Designing a minibinder against a Clostridium YqaJ-like viral recombinase domain protein

Target sequence: MAKNNGVKERKNGIDGLDIGAIMGVSKNKSINEVYFDKLHFNKKIKKEGELQINSEASYWDSTLKEIIAQEFSLRSNKKVRKENKQLIDEEYEYIVGEVDRKVVGENAILMCKPGNSFLIKEWNGGDLPANYVLEAQHCMRVFKAEKCYIAALIGNKRFVYKEVVRDEKIINMIVEIEKDFWIKNVLSKIPPK

Starting binder sequence: MSLEELRKMERYLNKLVLMFIDLGKKEEVKELAKILSIVEEMAYKEMEKEEEEEEEEEEEEEE

Here is the predicted structure of the unmutated complex.
């Protein structure tokens, strides 16, 4: 059995939440924060382990993602299953990924996004936030998936989901950027500009 | 600028970012992202201002 209960084994690397920050399209995290997170990975993981048992935010994030996954399953008429493991890209050991669910019977992954009402307009215009598109393509590479569904509960008022199809051109751009960042910044201990 | 105008700018900038992602134009994505971040901050501040004004109007009407 892998881990029971609460602290995931994780390899240091660039994950799907990082590429948007590296490219400057993340609202929540800067490229510098990604750099320091990777530089001090063992200290960060120890701190997260110490806080996880008592973290209300972590509990509600997980609980909301379960609700979102159930609603996705109802509306799409698709079954999903939890994916608990971080995967490592076959070619680059510092490219890693986690997804919320896999879709049963399809080569597809599901990303569940609890969101605030500030994000409603982007989804109402029919477009995904750019950082979600980047995360989806990154994770499709790592999981070898052909599709990614992104399901969001926005402001506790609106549920939406959209499909992103694997695009090798976008994935190749992402990998080039991630490789450059890892080698030129993280391994070299040179902060990004 | 109004919140409506700022939100419209956000949508157009996000659409341009997505287009340059599709084209593989990584430097253009980074430059557009800087502009988008500025507009997002402006929109957030304008949203807070409008919420404060609505609260003040509701208090005056209740009197």
């Amino acid at each position: 059995m892998a881990k029971n209960n609460g602290v995931k084994e994780r390899k240091n690397g660039i994950d799907g939440l990082d590429i948007g920050a590296i490219m400057g399209v993340s609202k929540n995290k800067s490229i510098n924060e990604v750099y320091f997170d990777k530089l001090h990975f063992n200290k960060k993981i120890k701190k997260e382990g110490e806080l996880q048992i008592n973290s209300e935010a972590s509990y509600w994030d997980s609980t909301l993602k379960e609700i979102i996954a159930q609603e996705f399953s109802l509306r799409s008429n698709k079954k999903v299953r939890k994916e608990n493991k971080q995967l490592i890209d076959e070619e680059y050991e510092y490219i890693v990924g986690e997804v919320d669910r896999k879709v049963v019977g399809e080569n597809a992954i599901l990303m569940c996004k609890p969101g605030n009402s500030f994000l409603i307009k982007e989804w109402n215009g029919g477009d995904l936030p750019a950082n979600y598109v980047l995360e989806a393509q990154h994770c499709m590479r790592v999981f070898k998936a052909e599709k990614c569904y992104i399901a969001a509960l926005i402001g506790n008022k609106r549920f939406v989901y959209k499909e992103v199809v694997r695009d090798e051109k976008i994935i190749n751009m992402i990998v080039e950027i991630e490789k450059d960042f890892w080698i030129k910044n993280v391994l070299s201990k040179i902060p990004p500009k | 600028m109004s919140l409506e105008e700022l939100r419209k700018m956000e949508r157009y900038l996000n659409k341009l970012v997505l287009m340059f992602i599709d084209l593989g134009k990584k430097e253009e994505v980074k430059e557009l992202a800087k502009i988008l971040s500025i507009v997002e901050e402006m929109a957030y501040k304008e949203m807070e201002k409008e919420e404060e004004e609505e609260e003040e109007e509701e208090e005056e009407e209740e009197e």

All structures and effects on binding described here come from computer prediction, and none from a laboratory measurement.

What happens with the replacement L18F, in the binder's first helix?

Prediction: The design ranks lower than the starting binder. L18 rests against the target's D127, A130 and V133, whereas with F18 the model cannot place the binder reliably. A rigid ring may fit poorly in this arrangement.

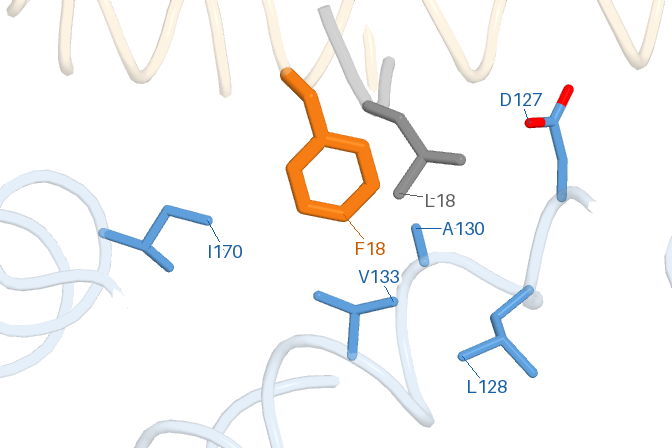
L18F near the target's D127, A130 and V133, with the old side chain gray, the new one orange and target residues blue, as in all the close-ups. The close-ups each come from a single predicted structure, whose polar contacts are dashed; the text follows the consensus of the predictions, so the two can differ.

How do K15M, V17A and L23A fare together in the same helix?

Prediction: They are predicted to bind worse than the start. K15 forms a salt bridge with the target's D127, V17 touches its A130, and L23 grazes its K169. The replacements remove a charge and shrink two hydrophobic side chains. Either could matter, but the new complex is too uncertain to say.

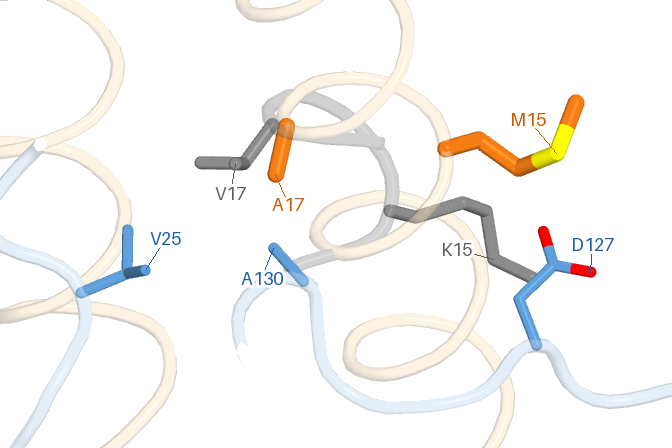
V17A and K15M with the target's V25, D127 and A130.

Suppose L18Y comes with V29I and K30E in the second helix?

Prediction: This design is inferior to the start by the score. Tyrosine brings a ring and a hydroxyl to the leucine's site. V29 and, more loosely, K30 lie against the target's M23, and the replacements enlarge one and reverse the other's charge. No dependable binding position emerges, and the effects cannot be separated.

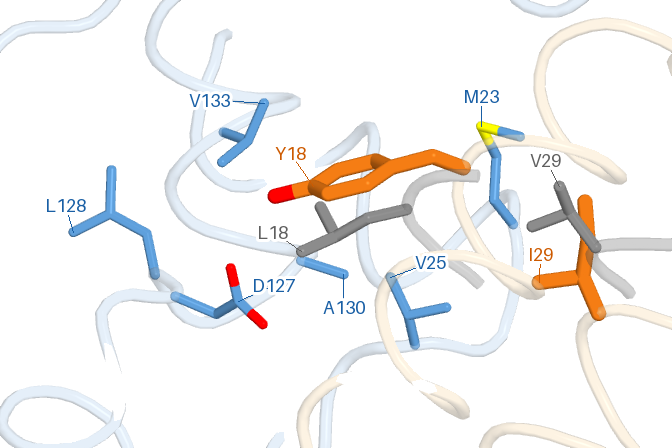
L18Y and V29I with the target's M23, D127, A130 and V133.

What about D22L alone, in the first helix?

Prediction: It ranks lower than the start. D22 sits near the target's D167, so leucine removes a possible repulsion, yet the binder's placement becomes uncertain. The contacts do not explain this result.

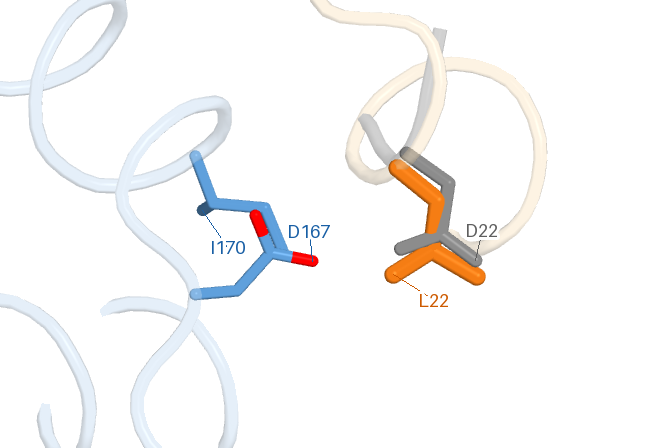
D22L beside the target's D167 and I170.

Where do L18R and I21M, with A33S in the second helix, leave the binder?

Prediction: It is predicted to bind far worse than the start. I21 nestles among the target's L134, I170 and M173, and A33 lies against its G24. The model finds no convincing fit for the variant. Arginine's charge may be unwelcome by the target's A130 and V133, though the other replacements could contribute.

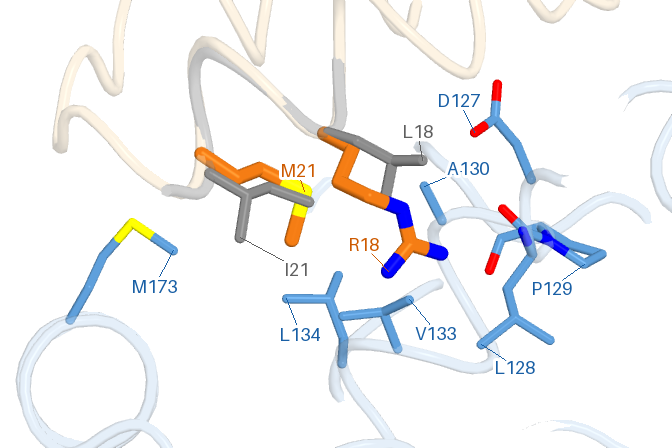
L18R and I21M, laid onto the earlier design's pose, near the target's A130, V133, L134 and M173.

What does a charge reversal, E40K, do in the second helix?

Prediction: The design ranks lower than the start. E40 makes a salt bridge with the target's K27 while lying near its E122. The variant's position is unreliable, but giving up the attraction to that lysine plausibly costs more than relieving the repulsion from the glutamate gains.

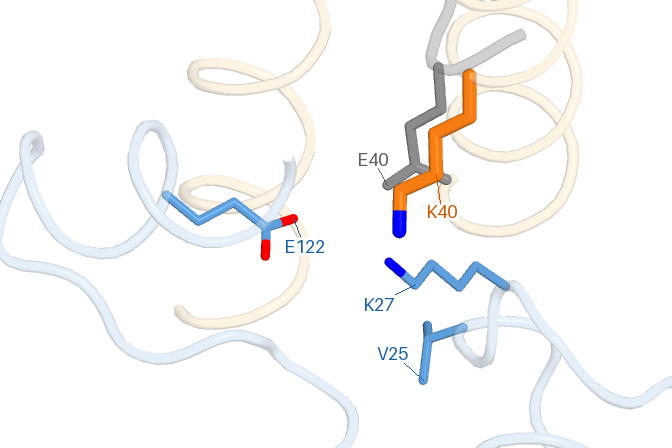
E40K with the target's V25, K27 and E122.

How does the combination K15P, I21L and A33M compare?

Prediction: It is far inferior to the start by the score. Proline cannot keep K15's salt bridge to the target's D127 and tends to break helices. Leucine reshapes a hydrophobic contact, and methionine adds bulk facing the target's G24. With no trustworthy complex, each remains only a possible cause.

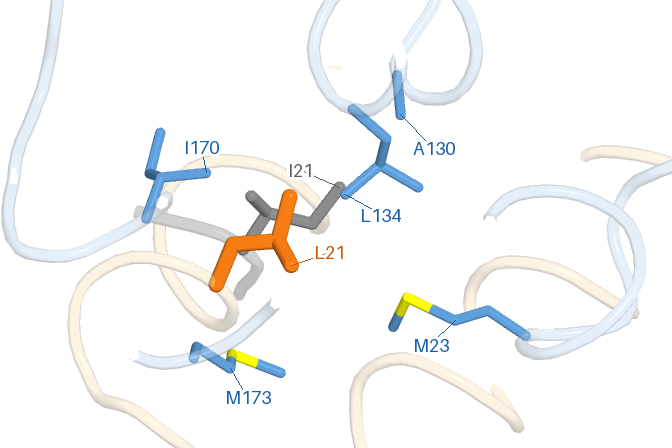
I21L among the target's L134, I170 and M173.

And L18F together with A33G and, at the binder's tail, E63N?

Prediction: The design ranks far higher than the start and becomes the best design so far, carrying all three replacements forward. The binder shifts on the target. F18 keeps the leucine's contacts with the target's A130 and V133 and reaches its L134 and I170, a hydrophobic surface suited to a ring. G33 only brushes the target's M23 and G24, and position 63 has no lasting contact before or after.

In this position, the binder's K26 and K30 form salt bridges with the target's D180, although the binder's E27 also comes near that acid. N14 loses its hydrogen bonds to the target's backbone, and K15 its bridge to the target's D127. Since L18F alone ranks lower, context matters: glycine may leave room for the shift, but no design isolates it.

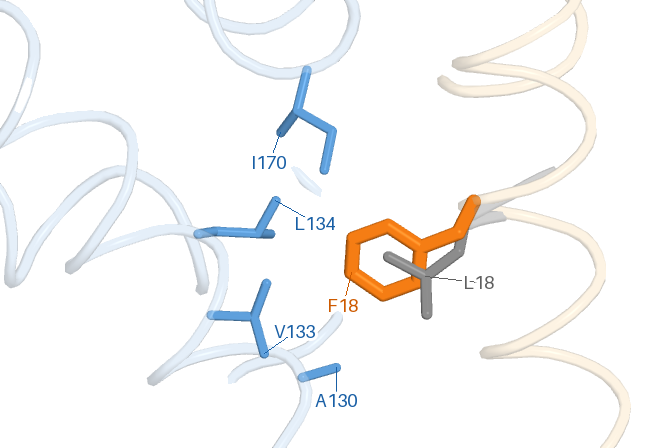
L18F, with the old binder laid onto the new pose, among the target's A130, V133, L134 and I170.

What follows from adding R11N in the first helix and V29M and E51Y in the second?

Prediction: The result is predicted to bind far worse than the best design so far. V29 now lies against the target's M173, while R11 and E51 have no regular partner. Methionine may be too long there, but the complex is poorly defined and the cause stays open.

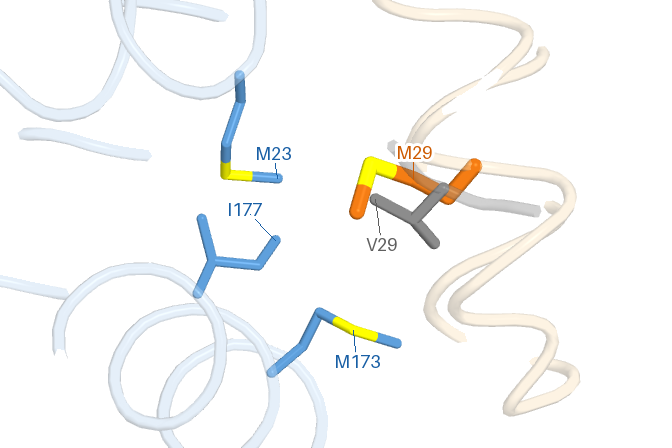
V29M with the target's M23, M173 and I177.

How much does K30A matter on its own?

Prediction: It ranks far lower than the best design so far. K30 leans on the target's D180 and pairs with its charge, despite the target's K184 nearby. Alanine can do neither, and the model no longer settles on a placement, suggesting that this bridge helps hold the shifted arrangement.

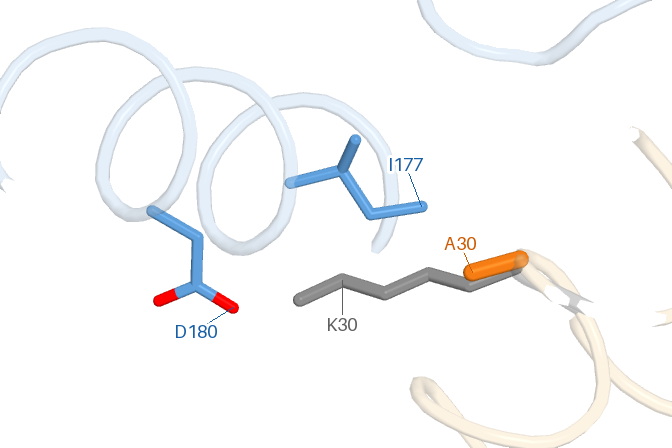
K30A, laid onto the earlier design's pose, near the target's I177 and D180.

What of R11E, a charge reversal in the first helix?

Prediction: By the score, it is far inferior to the best design so far. R11 has no persistent target contact, yet E11 leaves the complex uncertain. The contacts offer no explanation, though both designs that give up this arginine rank far lower.

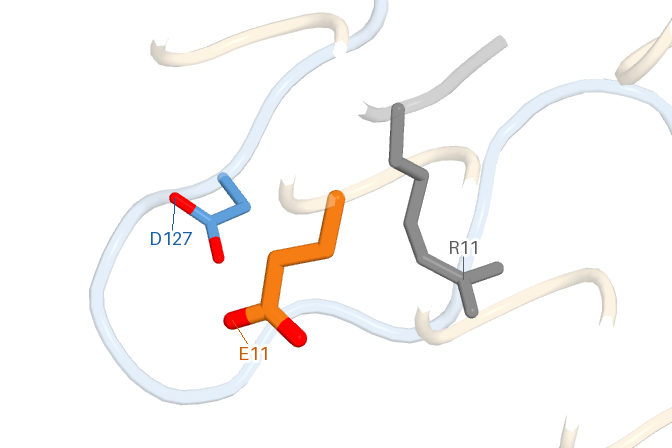
R11E with the target's D127.

Now what if F18L is combined with G33L and E40Q?

Prediction: The design is predicted to bind far worse than the best design so far. It removes the ring from the target's hydrophobic patch, puts bulk opposite its G24, and neutralizes the partner of its K27. Any of these might account for the lack of a reliable fit.

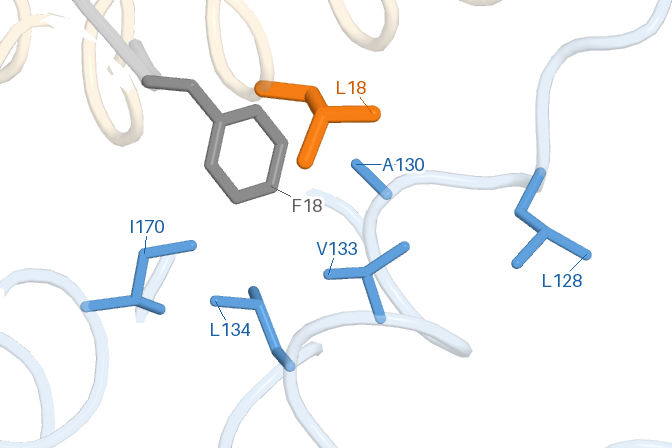
F18L with the target's A130, V133, L134 and I170.

What does the swap of isomers L36I do in the second helix?

Prediction: It ranks higher and is kept in the best design so far. L36 only skims the target's G24 and V25, whereas I36 sits firmly against that valine. Branching nearer the backbone probably puts hydrophobic bulk where this target loop can meet it. The binder's K15 also regains its salt bridge with the target's D127.

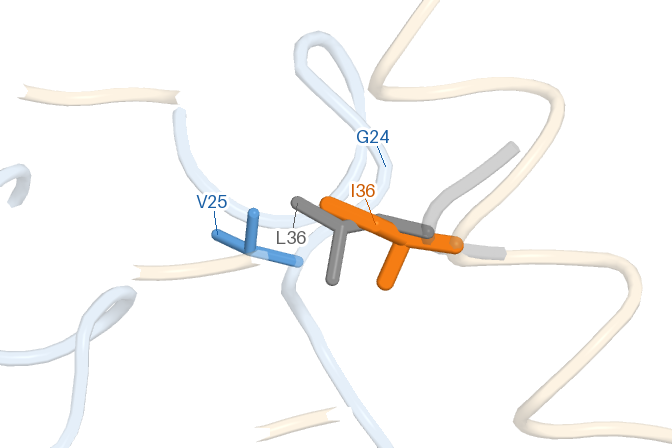
L36I beside the target's G24 and V25.

How do K8A in the first helix and S37G and M47Y in the second perform?

Prediction: They rank far lower than the best design so far. Position 8 stays out of contact, and position 37 still just grazes the target's G24. Y47 reaches the target's F118, which M47 does not steadily do here, but K30 loses its close fit against the target's D180. An added aromatic contact does not ensure a better rank, and the cause of so large a drop is unclear.

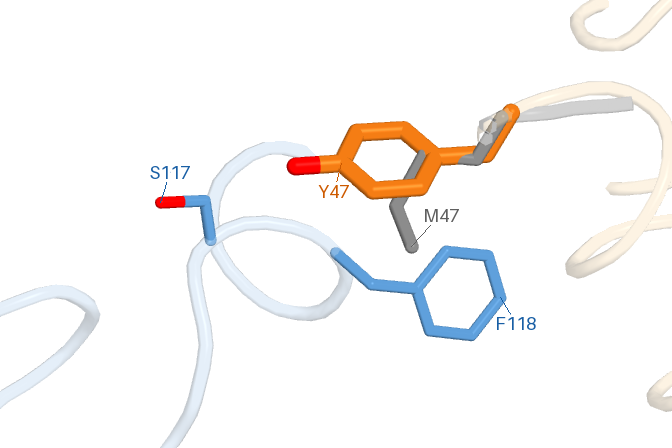
M47Y, with the old binder laid onto the new pose, near the target's S117 and F118.

What happens with E10G and N14Y in the first helix, plus K30V?

Prediction: The design is inferior by the score to the best design so far. Y14 adds the target's V25 to the asparagine's contact with its A130. However, G10 loses E10's salt bridge with the target's K27, and V30 touches the target's I177 without K30's bridge to its D180. The lost charge pairs may outweigh the added packing, in line with K30A.

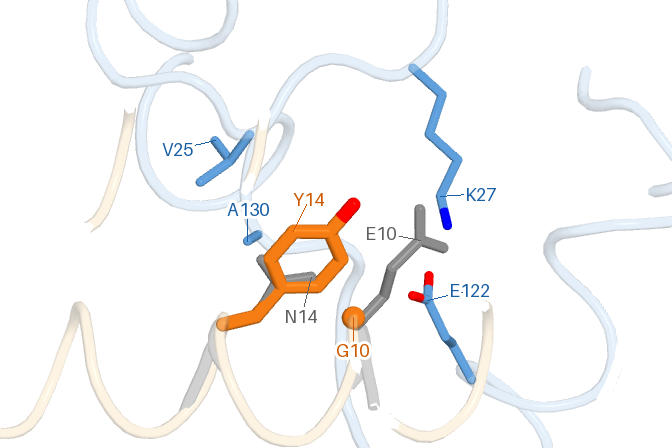
N14Y and E10G with the target's V25, K27, E122 and A130.

Where do E10Q, F18M and E40R place the design?

Prediction: It is predicted to bind far worse than the best design so far. E10 and E40 both pair with the target's K27, and neither replacement keeps the negative charge. Methionine also trades F18's flat ring for a flexible chain. The complex becomes doubtful, and no single replacement can be blamed.

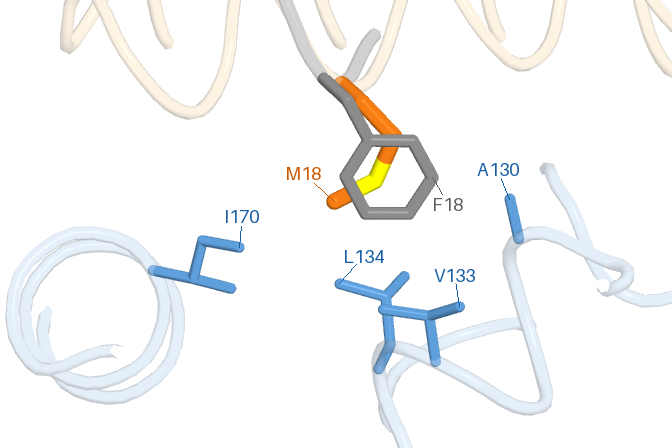
F18M with the target's A130, V133, L134 and I170.

What comes of N14Q and V17F in the first helix, with S37G in the second?

Prediction: The design ranks higher, and all three replacements join the best design so far. V17 hardly reaches the target's M23 and V25, while F17 lies against both and against its L134, apparently filling spare hydrophobic space. The longer Q14 keeps contact with the target's A130 and adds a hydrogen bond to its backbone. G37 remains at the fringe, by the target's G24 and V25.

Elsewhere, the binder's R7 gains a hydrogen bond to the backbone of the target's F118 and contact with its K121. F18 gives up the target's L134, K15 loses its bridge, and E10 nears the target's like-charged E122. S37G also appears in a design that ranks far lower, so positions 14 and 17 are the likelier sources of the gain, though neither is tested alone.

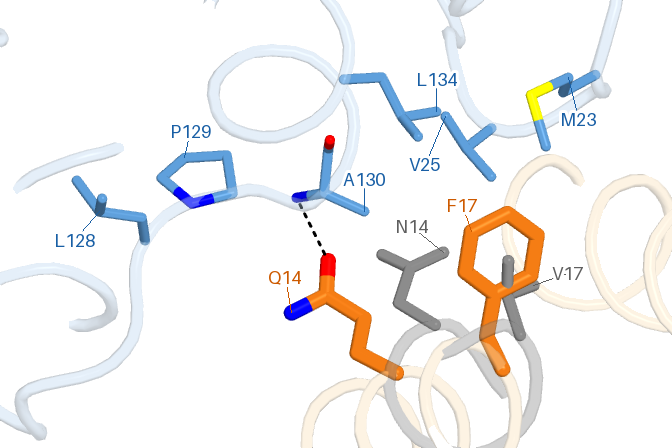
N14Q and V17F with the target's M23, V25, A130 and L134.

Does L13I, in the first helix, make a difference?

Prediction: It ranks about level with the best design so far and is not kept. Neither side chain touches the target consistently. Q14 gains a hydrogen bond to the backbone of the target's L128, and V29 a contact with its M173, without a clear benefit.

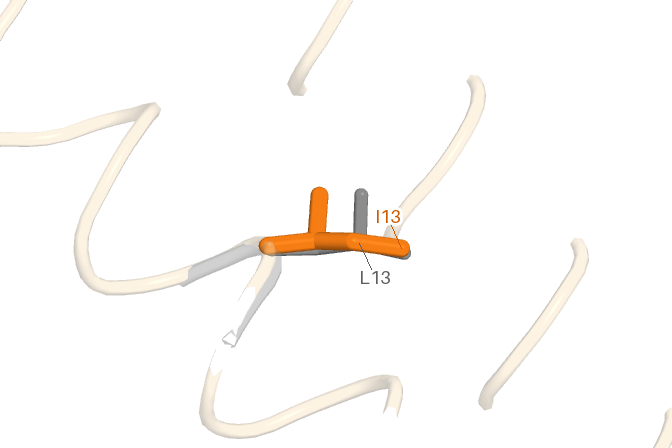
L13I, with no target residue close enough to be drawn.

The best design overall carries N14Q, V17F, L18F, A33G, L36I, S37G and E63N. It ranks far higher than the start, and its interface is predicted with confidence.

Final binder sequence: MSLEELRKMERYLQKLFFMFIDLGKKEEVKELGKIIGIVEEMAYKEMEKEEEEEEEEEEEEEN

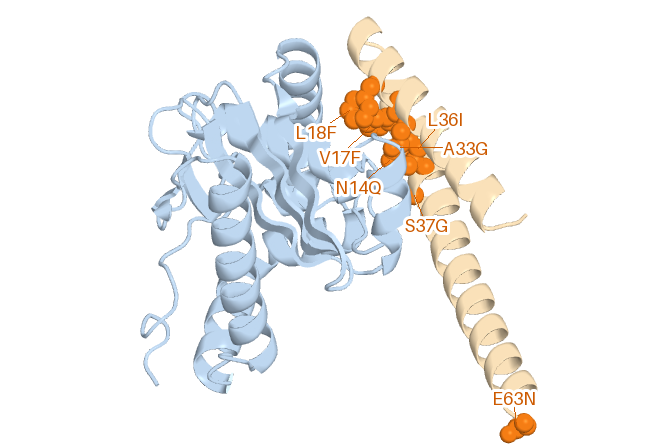
The whole final complex, with the target pale blue, the binder pale orange and side chains that differ from the start as orange spheres.

What, then, does this target want from a binder? The predictions favor a hydrophobic center on the first helix: F17 against the target's M23, V25 and L134, F18 against its A130, V133 and I170, and I21 against its I170 and M173. The ring at 18 is favored only in combination, in the shifted arrangement. Along the second helix, they favor branched I36 against the target's V25, with little bulk at 33, while A43, Y44 and M47 cover the target's F118.

Around this center, the predictions favor polar side chains that reach a partner: Q14 to the backbone of the target's A130, R7 to its F118 backbone and E122, and K26 to its D180. They also favor keeping R11, D22, K30 and E40, since every design replacing one of them ranks lower, even though the final model shows no steady salt bridge for any of them. They disfavor proline within the first helix and a charge at 18, both tested only in combinations, and trading charged side chains for hydrophobic ones merely to add contact or relieve an apparent repulsion.